Student: Which surface does the nanobody cover on ribosome-binding factor A from an Elusimicrobiota bacterium? These are the sequences.

Target: MLSNCREIMKTSPYTRAQRIKSLLHREIAKLLYSMKDPRATNVTITEVKLSADLRDATVYYTVYDKNSLEQVKQMFESSKGYIRSKIAEKLALKHAIQLHFVFDKFLERSTNVLFILDKIKNEKDKR

Starting nanobody: QVQLVESGGGLVRTGGSLRLSCAASGSISSIDIFKWYRQAPGLQREWIATIVEDDSTFYASSVEGRFTGSRENEETVYLYLNNLEPEDTAVYYCEVLVFDEGASYWGQGTQVTVSS

The predicted pose of the binder on its target:
Amino acid sequence: MLSNCREIMKTSPYTRAQRIKSLLHREIAKLLYSMKDPRATNVTITEVKLSADLRDATVYYTVYDKNSLEQVKQMFESSKGYIRSKIAEKLALKHAIQLHFVFDKFLERSTNVLFILDKIKNEKDKR
Amino acid sequence: QVQLVESGGGLVRTGGSLRLSCAASGSISSIDIFKWYRQAPGLQREWIATIVEDDSTFYASSVEGRFTGSRENEETVYLYLNNLEPEDTAVYYCEVLVFDEGASYWGQGTQVTVSS
Repeated sequence: MLSNCREIMKTSPYTRAQRIKSLLHREIAKLLYSMKDPRATNVTITEVKLSADLRDATVYYTVYDKNSLEQVKQMFESSKGYIRSKIAEKLALKHAIQLHFVFDKFLERSTNVLFILDKIKNEKDKR
Repeated sequence: QVQLVESGGGLVRTGGSLRLSCAASGSISSIDIFKWYRQAPGLQREWIATIVEDDSTFYASSVEGRFTGSRENEETVYLYLNNLEPEDTAVYYCEVLVFDEGASYWGQGTQVTVSS
């Protein structure tokens, strides 16, 4: 068992980063859901990119209500230390990962099309 | 294979300003993150700014409000240093991260010296 662990770690720091990336996605999403900040309830984590040395992660998110985007950005800025600390604790990492919360502009384009279609549908129903 | 060139450092007086640049070249597919660090004599290297692929910027509290990062294009970023103080004297380094390659690259640094 120990020699197999050493072999795996010798051959693929990329594989460790992929495993931690998946955990990071899940644990950040769970943490945002459990926070008392109402701005966090409108946030969905869409993708996590993680550096191979596990020092940096870019955490992409969307918001359901785009009018709240600036409030969500402010929430991330005021809460970044708390989130970083809780994630480090949960993942039992030696070094806290630096988290960069970024609005997912690609998904935003798709969501805008769906939002526009939904508004057109609602206007028809009012007739 | 990737080369980073920092430039724009120099000697300025307290209250002065500088613009640092970091230009990446070579065979790279896509840069995910540019990071700025500084190292003063006798101290550990300190992270100061991050610029991500969509131009979002993030700062250490020690420099927030005084330093501004911006992205010129996929391979070049700037760091505007304003209201400089003697404590900002350091060698400033750029790091580039390419997540697809699992690699990071560093420049040689550019010296910033702030006189009283």

Tutor: The site spans target strand residues K49, L50, D56 to T58, Y60 and H100 to V102, the S51 to D53 loop, and helix residues K80 and R84. Numbering runs sequentially along each chain, without an antibody scheme. Every structure and outcome here is computed, and none is measured.

Student: The first candidate has E to Y at position 95 and F to L at position 99, both in CDR3. How does it fare?

Tutor: It scores below the starting nanobody, which remains the parent sequence. Neither settles into a reliable pose, so contacts cannot explain the difference.

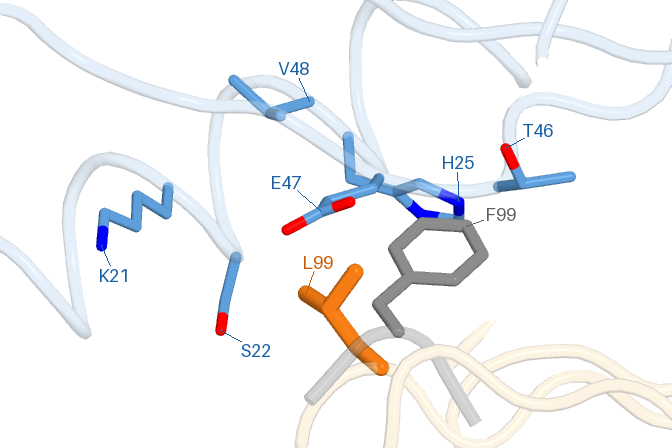
F to L at position 99 near target K21, S22 and H25, with the old binder laid onto the new pose (old side chain gray, new orange, target blue). Only one of the repeated predictions is pictured each time, with dashes for its possible hydrogen bonds; the discussion ignores those that don't recur across predictions.

Student: What about V to I at position 52 and F to I at 58, in CDR2, with F to L at 99?

Tutor: The modelled interaction gets weaker. All three side chains stay hydrophobic, and the binder's placement stays uncertain.

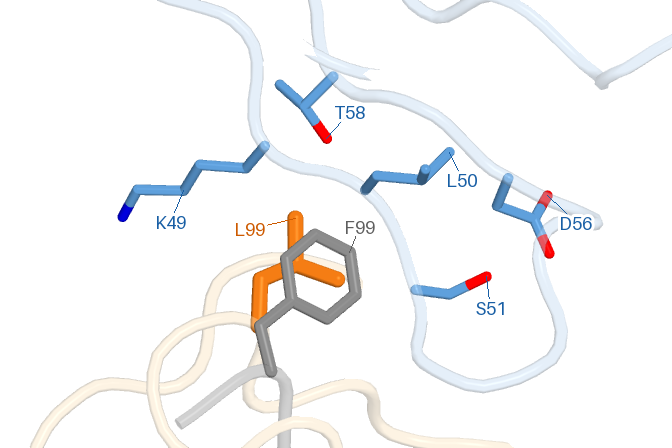
F to L at position 99, with target K49, L50, S51, D56 and T58.

Student: And D to E at position 54, L to Y at 97 and F to V at 99?

Tutor: This is a poorer predicted binder, again without a trustworthy pose to interpret.

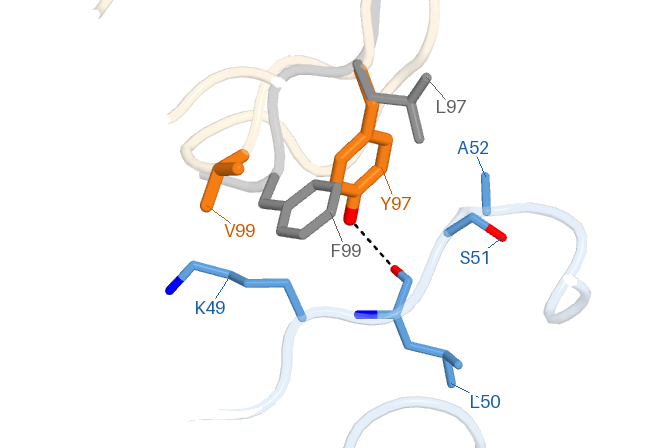
F to V at position 99 and L to Y at 97 near target K49 to A52, with the old binder laid onto the new pose.

Student: Take F to E at position 58, F to M at 99 and S to N at 104.

Tutor: That candidate scores far above the parent sequence and replaces it. A convincing pose appears. Binder E58 forms salt bridges with target K80 and R84, which phenylalanine cannot do. Binder M99 lies against target K49, L50, S51, D56, A57 and T58, perhaps because its flexible, unbranched chain can follow that surface. Binder N104 makes no lasting contact. The edits arrive together, so none earns sole credit.

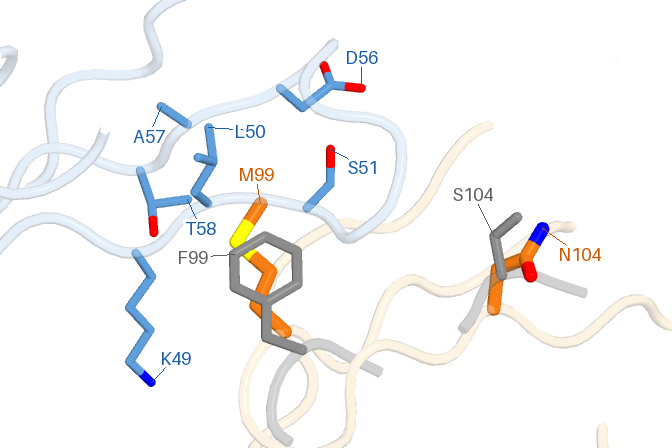
F to M at position 99 and S to N at 104, with target K49 to S51 and D56 to T58.

Student: What do E to V at position 53 and D to E at 55 do in CDR2?

Tutor: They are predicted to diminish binding. Binder E53 rests on target V102, whereas valine finds no steady partner. Binder E55 keeps the salt bridge to target K73 and adds contacts with target F101, V102 and the F103 backbone. However, binder D32 loses its bridge to target K49 and binder I33 leaves target D56, which may outweigh those gains.

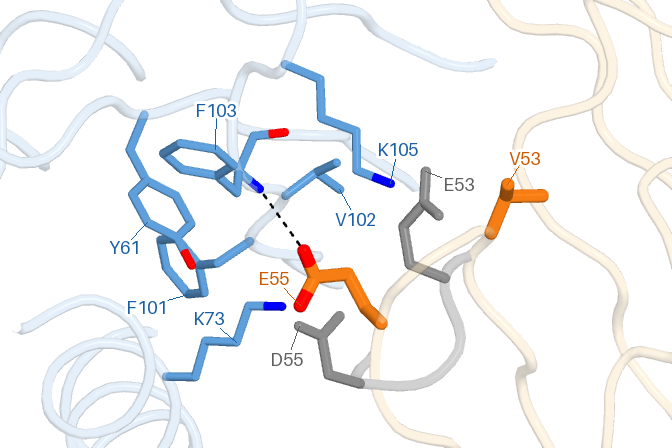
D to E at position 55 and E to V at 53, with target K73 and F101 to F103.

Student: Next is K to D at position 35, in CDR1, with E to P at 53.

Tutor: The modelled interaction gets much weaker, and the pose becomes unreliable. In the parent sequence, binder K35 pairs with target D56, so aspartate would put acid against acid. Proline also removes the glutamate touching target V102 and could distort CDR2. Either edit might be responsible.

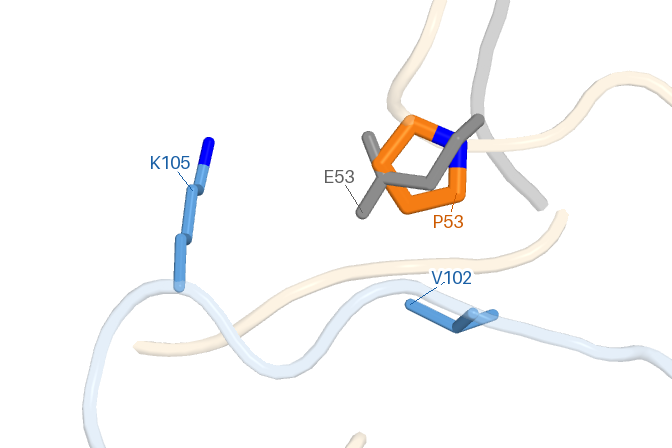
E to P at position 53, with target V102 and K105.

Student: How about D to E at position 32 and F to W at 34, both in CDR1?

Tutor: This is a better predicted binder and becomes the parent sequence. Binder E32 keeps the salt bridge to target K49 and, one carbon longer, also packs against it. Neither aromatic at 34 holds a target contact, so any effect there is probably indirect. Binder E53 now leans on target Y60, and binder L97 on target S51. The gain comes despite binder E58 losing target R84 and binder E95 approaching the like-charged target D53.

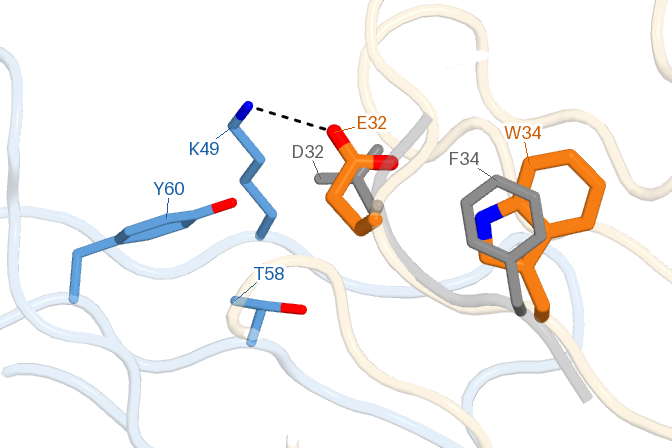
D to E at position 32 and F to W at 34, with target K49, T58 and Y60.

Student: Suppose we have K to N at position 35, L to K at 97 and M to I at 99.

Tutor: The candidate scores far below the parent sequence. Binder N35 only grazes target D56, where lysine forms a salt bridge. Binder I99 keeps target K49 to S51 but loses D56 to T58. Binder K97 trades leucine's contact with target S51 for bridges to target D53 and D56, though it sits near the positive target R55. Those bridges, and binder E58 regaining target R84, apparently cannot compensate.

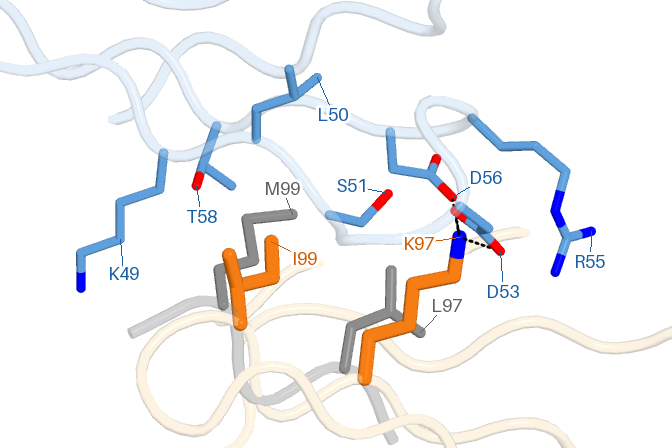
M to I at position 99 and L to K at 97, with target K49 to S51, D53, R55 and D56.

Student: And E to D at position 32 with L to F at 97?

Tutor: Predicted binding drops sharply, and no dependable pose remains. Aspartate shortens the side chain that reaches target K49, while phenylalanine may crowd target S51 and D56, where leucine fits. An earlier parent sequence holds its pose with D32, so I suspect the ring, though nothing isolates it.

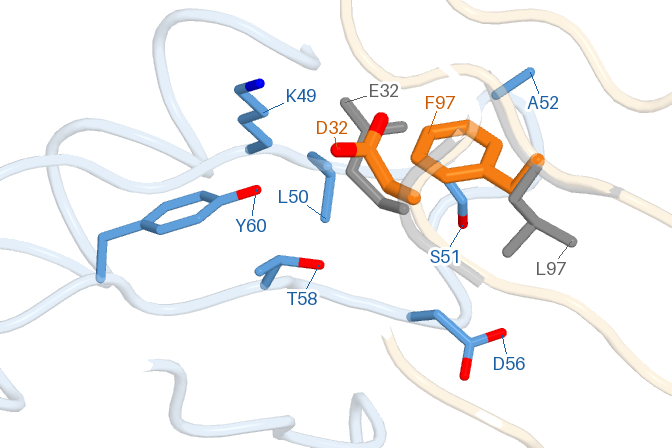
L to F at position 97 and E to D at 32 near target K49, S51 and D56, with the variant laid onto the earlier design's pose.

Student: What follows from V to A at position 52 and N to Y at 104?

Tutor: They give a far poorer predicted binder. Binder V52 packs against target H100, but alanine merely brushes target V102. Binder N104 skims target A52 and D53, whereas tyrosine lies against target R55 and D56 and hydrogen-bonds to D56. New hydrogen bonds form elsewhere too, but binder E32 and I33 lose their packing on target K49 and D56, and binder E64 nears the like-charged target E77. The binder seems to shift unfavorably.

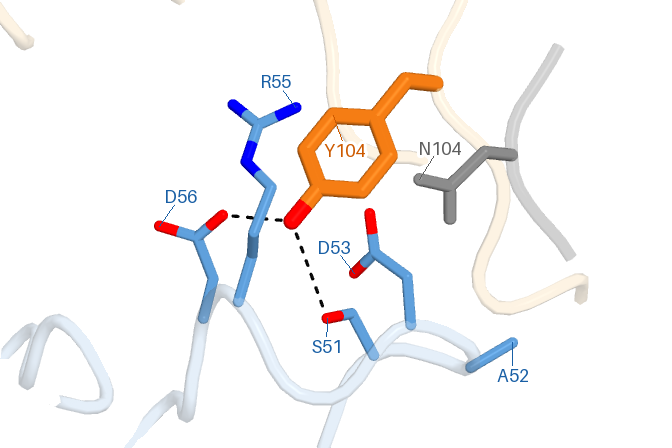
N to Y at position 104, with target A52, D53, R55 and D56.

Student: Consider E to D at position 32 with M to F at 99.

Tutor: The modelled interaction gets weaker. Binder D32 loses the salt bridge, only lightly touching target K49 and Y60. Binder F99 covers target K49 to S51 but misses D56 to T58, and binder L97 leaves target S51. A rigid ring seems unable to span what methionine does.

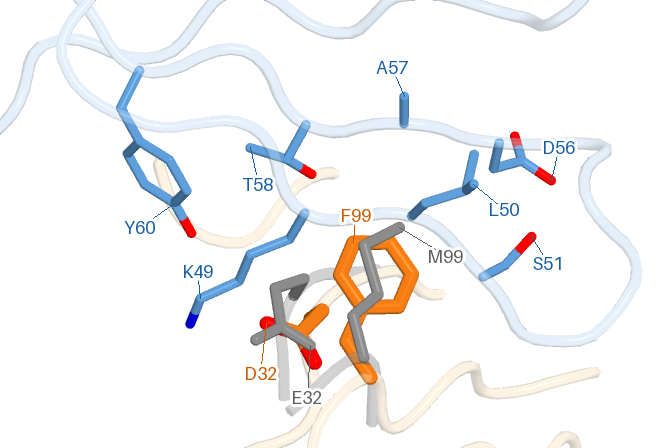
M to F at position 99 and E to D at 32, with target K49 to S51, D56 to T58 and Y60.

Student: What about D to E at position 54 and G to S at 102?

Tutor: The pair is predicted to diminish binding. Binder 54 gives up target V102 for salt bridges with target K73 and K105, and binder S102 rests on target A52, which glycine hardly reaches. Meanwhile binder I33 loses target H100, binder E53 loses target Y60, and binder D55 nears the acidic target E77. The new bridges may pull CDR2 out of position.

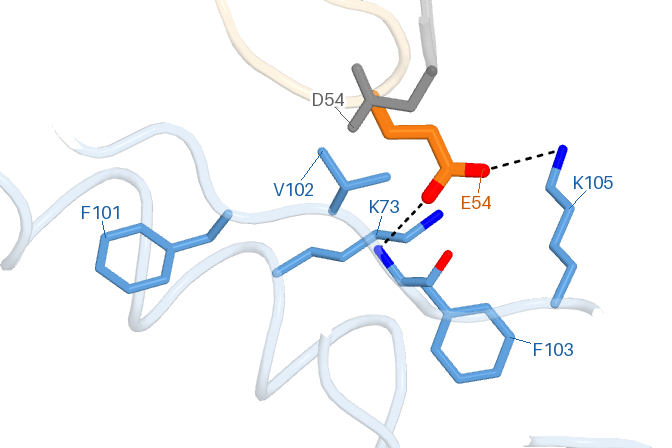
D to E at position 54, with target K73, V102 and K105.

Student: Here are S to G at position 30, E to A at 32 and I to Y at 33.

Tutor: This scores far below the parent sequence, with no credible pose. Binder S30 has no steady contact to lose, but alanine cannot bridge to target K49, and tyrosine may be too large for the spot where binder I33 meets target D56 and H100.

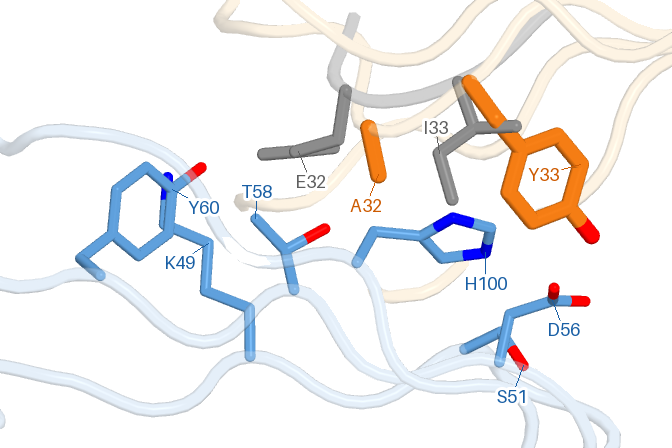
I to Y at position 33 and E to A at 32 near target K49, D56 and H100, with the variant laid onto the earlier design's pose.

Student: And S to N at position 30 with I to N at 33?

Tutor: The modelled interaction gets far weaker, and the pose is again uncertain. Binder E32 is intact here, so suspicion falls on replacing isoleucine's hydrophobic contact with target D56 and H100 by a polar amide. An effect of 30 on loop shape remains possible.

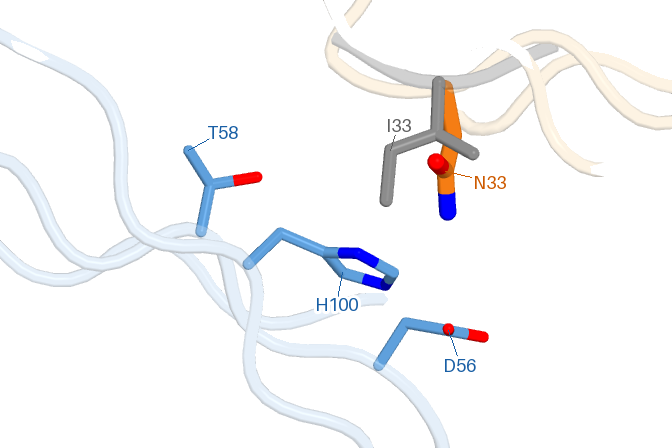
I to N at position 33 near target D56, T58 and H100, with the variant laid onto the earlier design's pose.

Student: How do L to S at position 97 and G to S at 102 fare?

Tutor: They are predicted to boost binding, and both enter the parent sequence. Leucine packs against target S51 and D56, yet binder S97 just brushes S51, and binder S102 touches target A52 as lightly as glycine does. Binder E58 regains target R84. A smaller residue at 97 may let the binder settle, but the local contacts do not explain the gain.

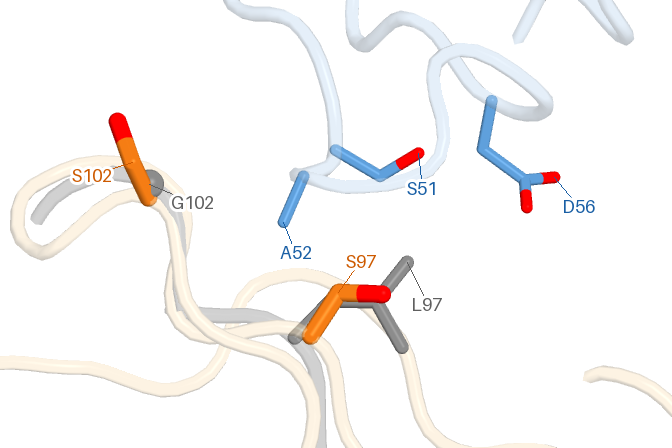
L to S at position 97 and G to S at 102, with target S51, A52 and D56.

Student: Take K to L at position 35, S to T at 97 and N to R at 104.

Tutor: That is a much poorer predicted binder, lacking a reliable pose. Leucine cannot keep binder K35's bridge to target D56. Arginine replaces binder N104, which now hydrogen-bonds to target D53, and threonine adds bulk beside target S51. Their effects cannot be separated.

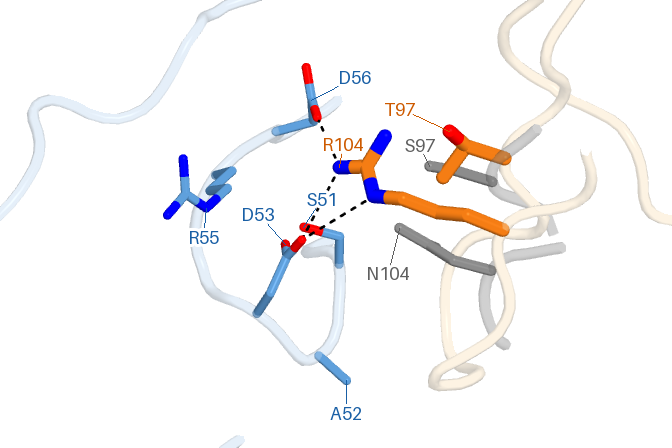
N to R at position 104 and S to T at 97, with target S51, D53, R55 and D56.

Student: What about I to V at position 33 and M to L at 99?

Tutor: Conservative as they look, these are predicted to diminish binding greatly. Binder V33 keeps target D56 but loses T58 and H100. Binder L99 retains only target K49 and S51. Binder E32, E53 and E58 also lose target T58, V102 and K80, respectively. Reach and shape seem to matter beyond hydrophobicity.

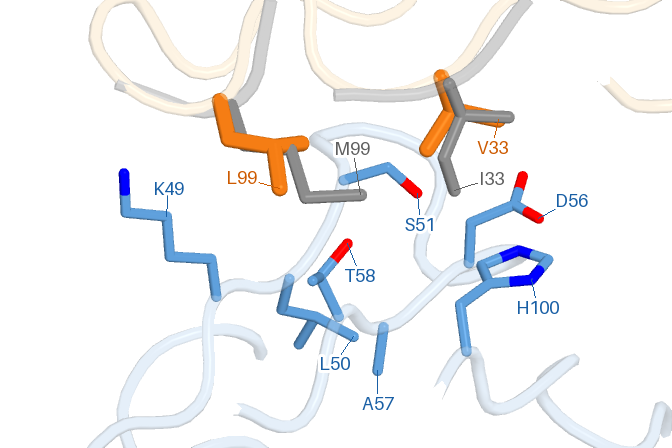
M to L at position 99 and I to V at 33, with target K49 to S51, D56 to T58 and H100.

Student: Which design comes out best overall?

Tutor: The parent sequence carrying E32, W34, E58, S97, M99, S102 and N104. It scores far above the start and has a confidently modelled interface.

Its sequence is: QVQLVESGGGLVRTGGSLRLSCAASGSISSIEIWKWYRQAPGLQREWIATIVEDDSTEYASSVEGRFTGSRENEETVYLYLNNLEPEDTAVYYCEVSVMDESANYWGQGTQVTVSS

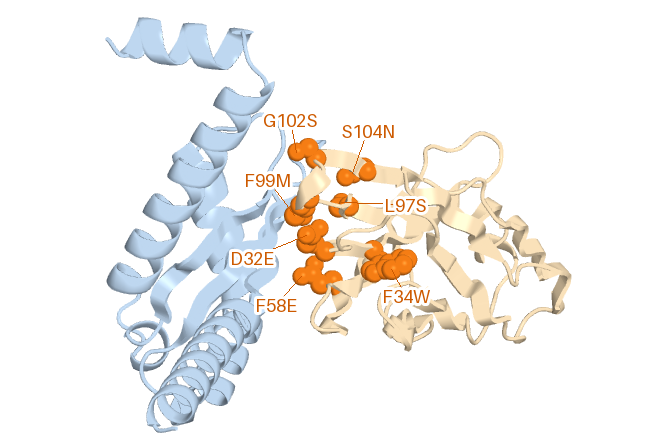
The whole final complex, target pale blue and binder pale orange, with side chains that differ from the start as orange spheres.

Student: So what does this target want from a binder?

Tutor: The predictions favor hydrophobic packing surrounded by matched charges, though no edit is tested alone. On the binder, that means flexible M99 across target K49 to S51 and D56 to T58, I33 against target D56, T58 and H100, and V52 on target H100. Binder E32 and D100 pair with target K49, binder K35 with target D56, and binder E58 with target K80 and R84. Binder E53 and D54 cover target V102, with E53 also hydrogen-bonding to target Y60. Small serine suits binder 97, and asparagine at binder 104 hydrogen-bonds to target D53.

The predictions argue against branched or aromatic residues at binder 99, shortening 32 or 52, replacing I33 or K35, and bulk at 97 or 104. They also disfavor extra salt bridges gained at the cost of the central packing.